The target was a metal-binding protein from Pseudomonadota.

Target sequence: MTHLVASRRRLLAAALLAPLSAPLMAQSAPVLEVWKTPSCGCCGVWAERMRQAGFSLRLHDVPDTAPVRARAGLAPRYASCHTALIGAYAIEGHVPAEDIQRLLRERPQAVGLAVPGMPIGSPGMDDPAYGGRRDAYAVLLVQADGGASVWRSIAGA

Starting minibinder sequence: GHSRHDRRRLRYLKRLFRRKLRRYVRRNPDATEGEAHEFMNREMDEELEGYGDTPLSRRAQFSVNEEIQRVLQ

All structures and effects on binding described here were computed, and none has been tested by experiment.

The first mutant carried N65S in helix 3 of the binder, where the asparagine lay against target M118 and hydrogen-bonded to its backbone. It was predicted to bind more tightly than the starting design and became the reference, against which the next mutant was made and judged. Serine preserved both interactions, while binder H37 gained contact with target M118, binder E38 reached target A79, and binder D45 hydrogen-bonded to target T37. The shorter side chain may have let the binder settle closer.

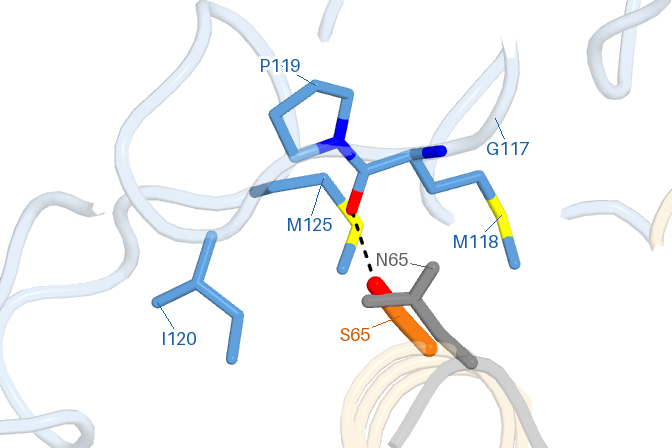
Binder mutation N65S beside target G117, M118, P119, I120 and M125, with the old side chain in gray, the new one in orange and target residues in blue. Dashes in these pictures mark polar contacts in a single prediction; the description keeps to bonds found in a majority of the models.

In helix 2 of the binder, E35 rested against target P76, the two joined by a hydrogen bond between their backbones. E35M was predicted to be deleterious and was discarded. Methionine still touched P76, but the hydrogen bond was gone. Since that bond involved only main-chain atoms, its loss suggested a local shift of the backbone.

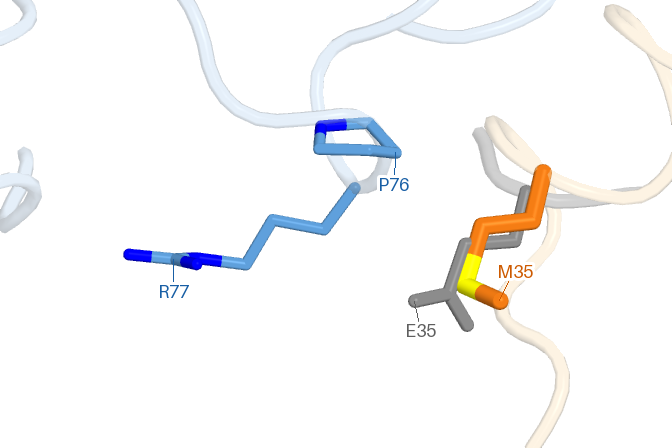
Binder mutation E35M with target P76 and R77.

T32E placed an acid at a binder loop position that touched target R77. Predicted affinity was essentially unchanged, and the reference was retained. Despite its complementary charge, the glutamate met R77 without forming a salt bridge, and binder Q61 lost contact with target C42 and M118.

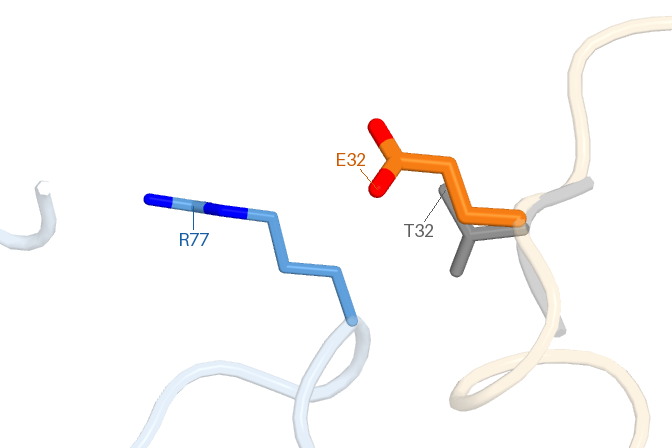
Binder mutation T32E next to target R77.

R42Y and E66L together replaced two charged binder residues. R42, in helix 2, had formed a salt bridge with target D64, and E66, in helix 3, one with target R133. The mutant came out behind in the prediction and was set aside. The tyrosine only grazed D64, and the leucine lay against target I120. Binder Q69 gained a hydrogen bond to target D135, while binder D45 lost its bond to target T37. The missing salt bridges were the likely cost, though neither mutation could be blamed individually.

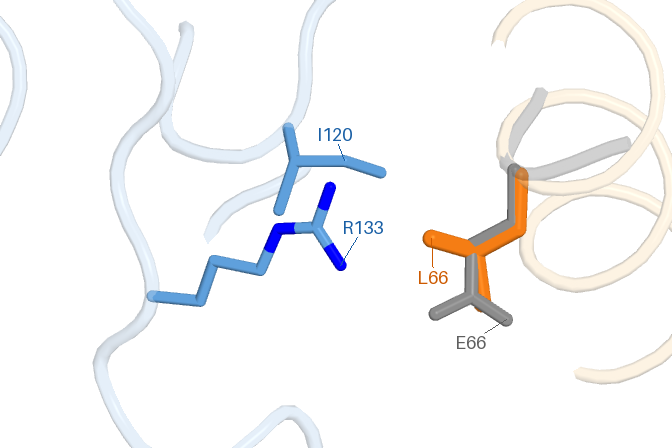
Binder mutation E66L with target I120 and R133.

D53, in the binder loop between helices 2 and 3, contacted target G41. With D53Y, predicted affinity decreased sharply, and the mutation was dropped. The complex could not be modeled reliably, leaving no new contacts to interpret. The ring may have been too bulky here, or the loop may have needed aspartate to hold its shape.

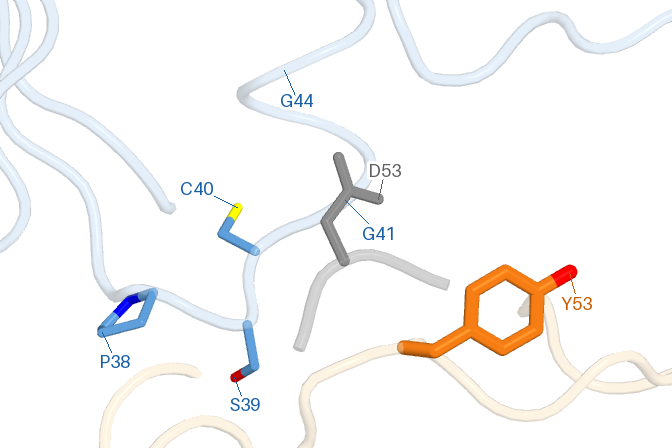
Binder mutation D53Y, superimposed on the earlier design's pose, near target P38, S39, C40, G41 and G44.

Q61E altered a helix 3 residue of the binder that touched target C40, C42 and M118 and hydrogen-bonded to the backbone of target G41 and C42. The mutation was predicted to be beneficial and joined N65S in the reference. Glutamate kept these interactions and fitted against G41 as well, while binder H37 gained contact with target S80 and a hydrogen bond to the backbone of target C81. G41 and C42 lie at the start of a helix, where exposed backbone NH groups probably suited a carboxylate better than a neutral amide.

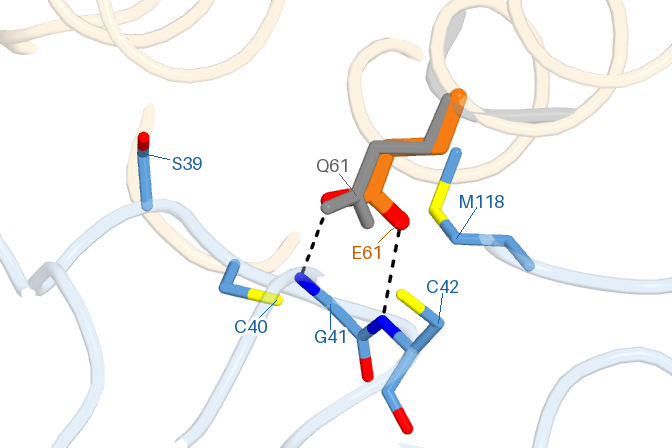
Binder mutation Q61E with target S39, C40, G41, C42 and M118.

The next mutant combined T32W and E33F, at the binder's loop contact with target R77 and its helix 2 contact with target G117. It was predicted to bind much more weakly and was abandoned. No dependable binding arrangement emerged. Adjacent aromatic rings may have crowded this part of the interface, but this mutant could not separate their effects.

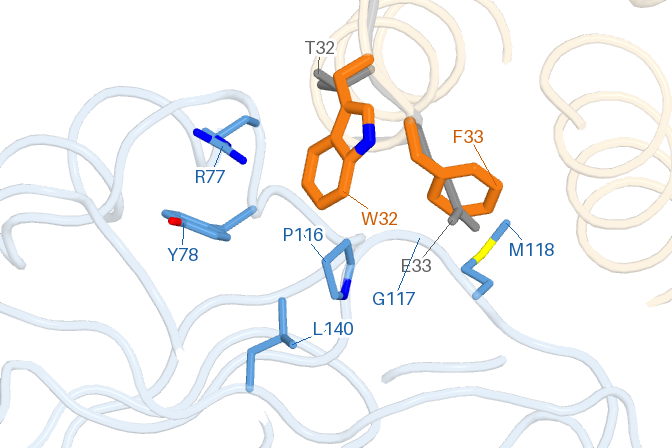
Binder mutations T32W and E33F near target R77, Y78, P116, G117, M118 and L140.

E38R reversed the charge of a binder residue in helix 2 that formed a salt bridge with target R69 and touched target A79. It was predicted to be severely harmful, so the reference stood. The binder's placement became uncertain, and the explanation rested on chemistry alone: an attractive pair had presumably given way to two arginines that repelled each other.

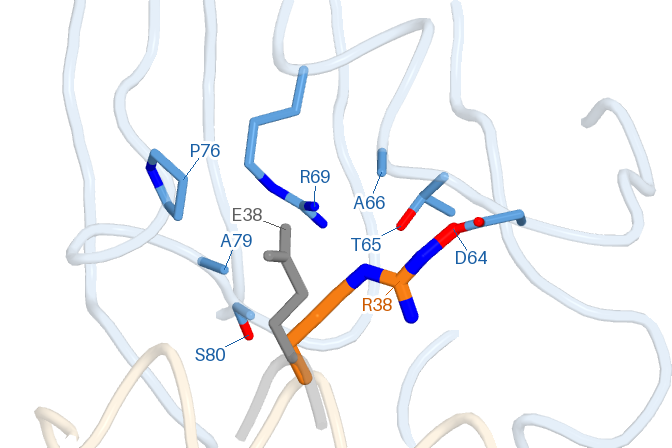
Binder mutation E38R among target D64, T65, A66, R69, P76, A79 and S80.

T32Y was then paired with G52S, changing the binder threonine beside target R77 and a loop glycine that only brushed target P38 and S39. The pair came out far behind in the prediction and was not kept. The modeled complex was too uncertain to yield contacts. Either the bulk of tyrosine or the loss of glycine's backbone freedom could have been responsible.

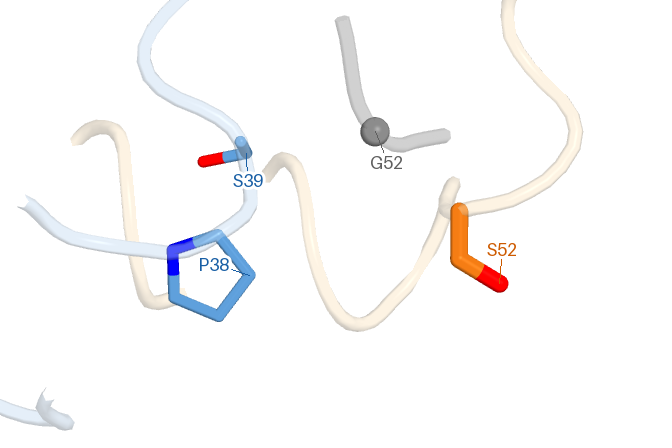
Binder mutation G52S, superimposed on the earlier design's pose, beside target P38 and S39.

T32W was also examined alone, again replacing the binder threonine that touched target R77. Predicted affinity fell steeply, and the mutant was rejected. Tryptophan still met R77, but binder H37 lost its contact with target S80 and its hydrogen bond to target C81, and binder E61 parted from target M118. The ring seemed to displace the binder from contacts elsewhere. T32W was thus enough to account for the earlier result with E33F, whose own effect remained unknown.

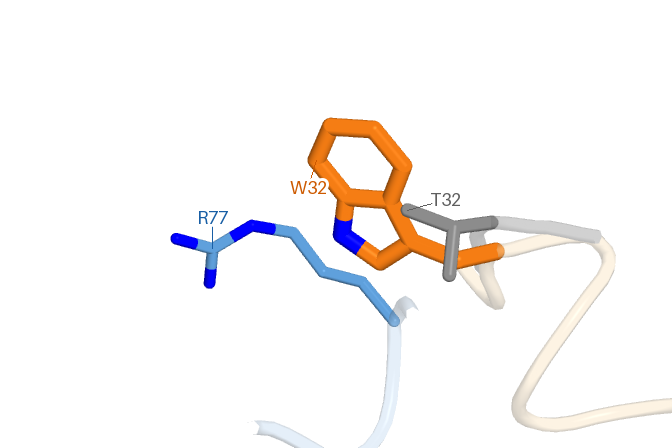
Binder mutation T32W next to target R77.

D53L put an aliphatic side chain at the binder's loop contact with target G41. This mutant was predicted to bind far more weakly and was not pursued. As with tyrosine, no trustworthy complex was obtained. Both replacements were larger and more hydrophobic than aspartate, suggesting that the loop needed a small polar or acidic residue.

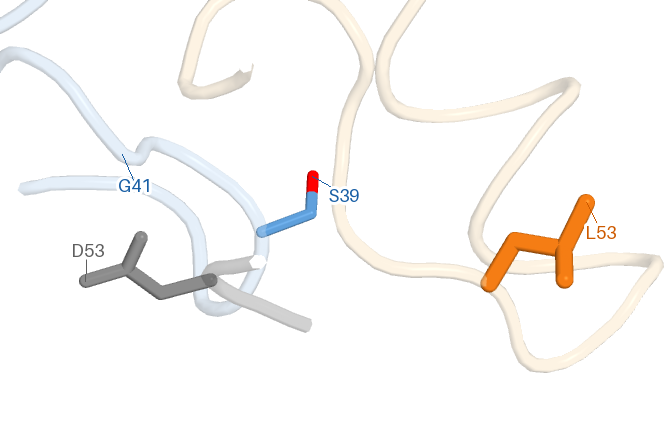
Binder mutation D53L, superimposed on the earlier design's pose, beside target S39 and G41.

H37Q and P55K were introduced together. Binder H37, in helix 2, touched target S80, G117 and M118 and hydrogen-bonded to the backbone of target C81, whereas P55, in helix 3, had no consistent partner on the target. Predicted affinity increased, and both mutations entered the reference. Glutamine kept the histidine's contacts apart from the hydrogen bond, and the lysine made no lasting contact. Binder E38 gained contact with target A66 and binder N41 with target C81, while binder D53 left target G41. Helix 2 may have seated better, but the contacts did not show which mutation mattered.

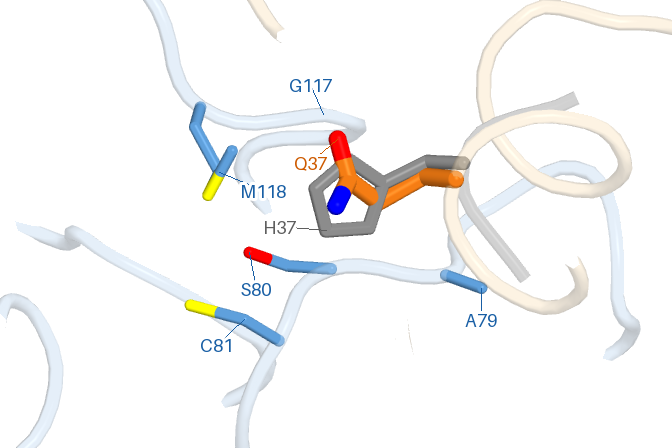
Binder mutation H37Q with target A79, S80, C81, G117 and M118.

E49A, in the binder loop after helix 2, and Q69K, in helix 3, changed residues that had no persistent contact with the target. The mutant came out ahead in the prediction and became the reference. The lysine lay against target D135 and formed a salt bridge with it, while the alanine only skimmed target S39. The new charge pair was the more evident explanation, although the two mutations were never separated.

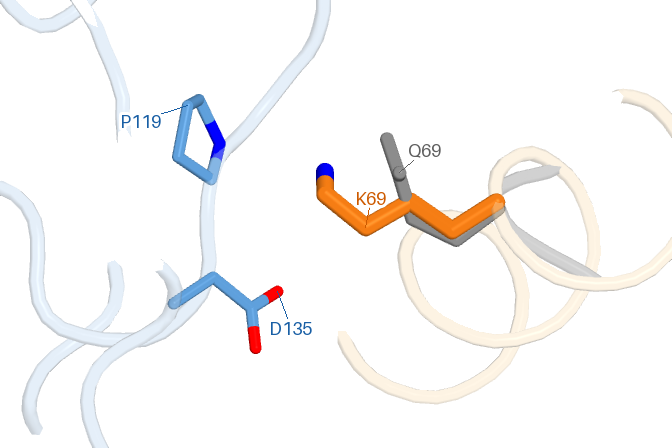
Binder mutation Q69K with target P119 and D135.

E35Q returned to the binder glutamate that touched target P76 and shared a backbone hydrogen bond with it. The mutation was predicted to be neutral and was not adopted. Glutamine preserved both interactions, and binder R58 gained a salt bridge with target D127. Taken with E35M, this suggested that the charge at position 35 mattered less than keeping the backbone bond in place.

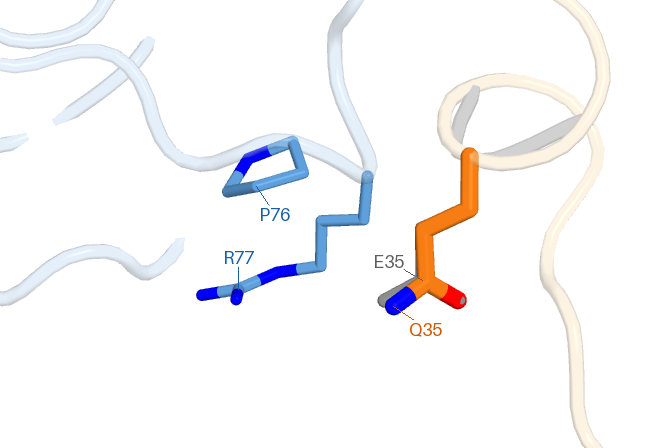
Binder mutation E35Q with target P76 and R77.

S57, in helix 3 of the binder, hydrogen-bonded to the backbone of target S39. S57I was predicted to be harmless but offered no advantage, so serine stayed. Isoleucine lacked that bond and made only marginal contact with target S39 and G41. Binder R58 traded its contact with G41 for a salt bridge with target D127, and binder E61 lost contact with target M118. The serine's bond appeared dispensable, perhaps because the salt bridge compensated.

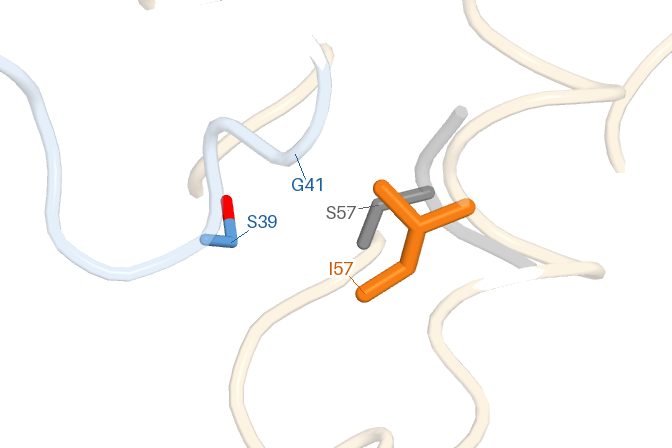
Binder mutation S57I with target S39 and G41.

Q37M replaced the binder glutamine lying against target S80, G117 and M118. The mutant was predicted to bind about as tightly as the reference, which was kept. Methionine held these contacts and extended to target A79 and C81, while binder R58 lost a backbone hydrogen bond with target Y130. The site evidently accepted polar and nonpolar side chains of similar size, and wider contact brought no net gain.

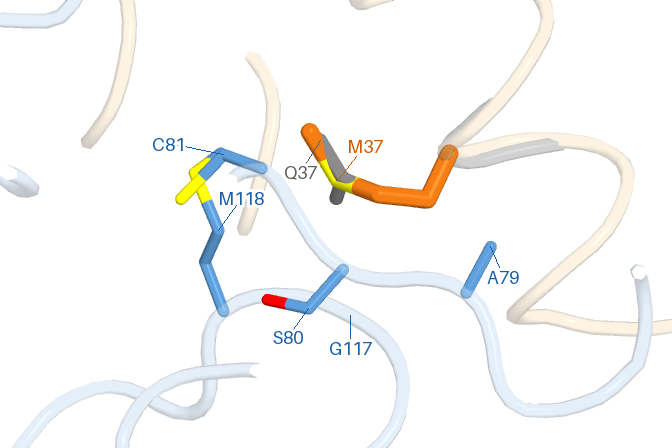
Binder mutation Q37M with target A79, S80, C81, G117 and M118.

E61L exchanged the binder glutamate that hydrogen-bonded to the backbone of target G41 and C42 and nestled against both, as well as target M118. It was predicted to bind more weakly and was discarded. Leucine touched only target C40. Binder D53 regained target G41, but helix 2 loosened: N41 left target C81, R42 lost its salt bridge with target D64, and D45 lost its hydrogen bond to the backbone of target S39. The comparison of leucine, glutamine and glutamate suggested that hydrogen-bond acceptance at position 61 helped anchor the whole interface.

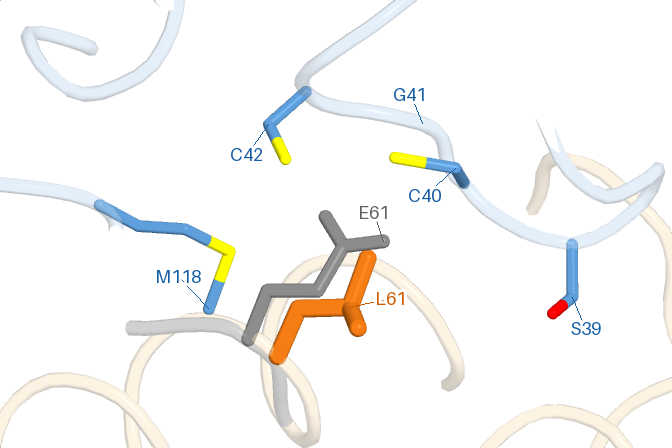
Binder mutation E61L with target S39, C40, G41, C42 and M118.

The best design overall carried H37Q, E49A, P55K, Q61E, N65S and Q69K. Its interface was modeled with confidence, and it was predicted to bind much more tightly than the starting design.

Final sequence: GHSRHDRRRLRYLKRLFRRKLRRYVRRNPDATEGEAQEFMNREMDEELAGYGDTKLSRRAEFSVSEEIKRVLQ

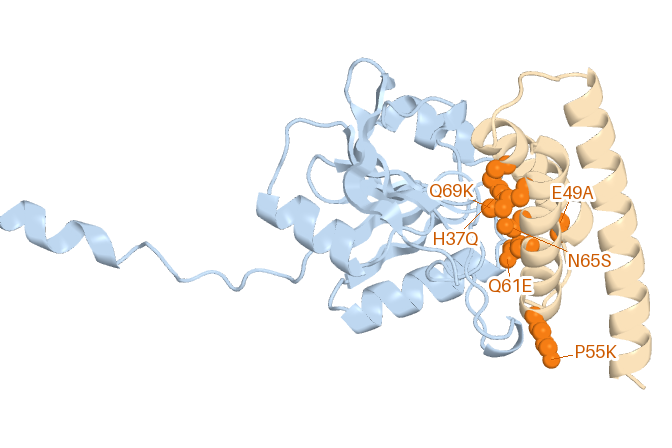
The whole final complex, with the target in pale blue, the binder in pale orange and the side chains that differ from the start as orange spheres.

Taken together, the predictions favored a binder that used helices 2 and 3 to meet the target's exposed backbone with polar groups. The clearest preferences were glutamate at position 61, facing target G41 and C42, and a small serine at 65, facing target M118. Glutamate or glutamine at 35 maintained the backbone bond with target P76, and glutamine or methionine served at 37. Binder N41 and D45 hydrogen-bonded to target S80 and S39, and binder F62 supplied hydrophobic contact with target I120, M125 and Y130, although these positions were never varied.

The predictions also favored complementary charges, pairing binder E38 with target R69, binder R42 with target D64, binder E66 with target R133, and binder K69 with target D135. Only the first of these was probed by a single mutation. The changes to avoid, by the same predictions, were a positive charge at binder position 38, joint loss of the charges at 42 and 66, methionine at 35, leucine at 61, large hydrophobic residues at 53, and tryptophan, or possibly any aromatic ring, at 32.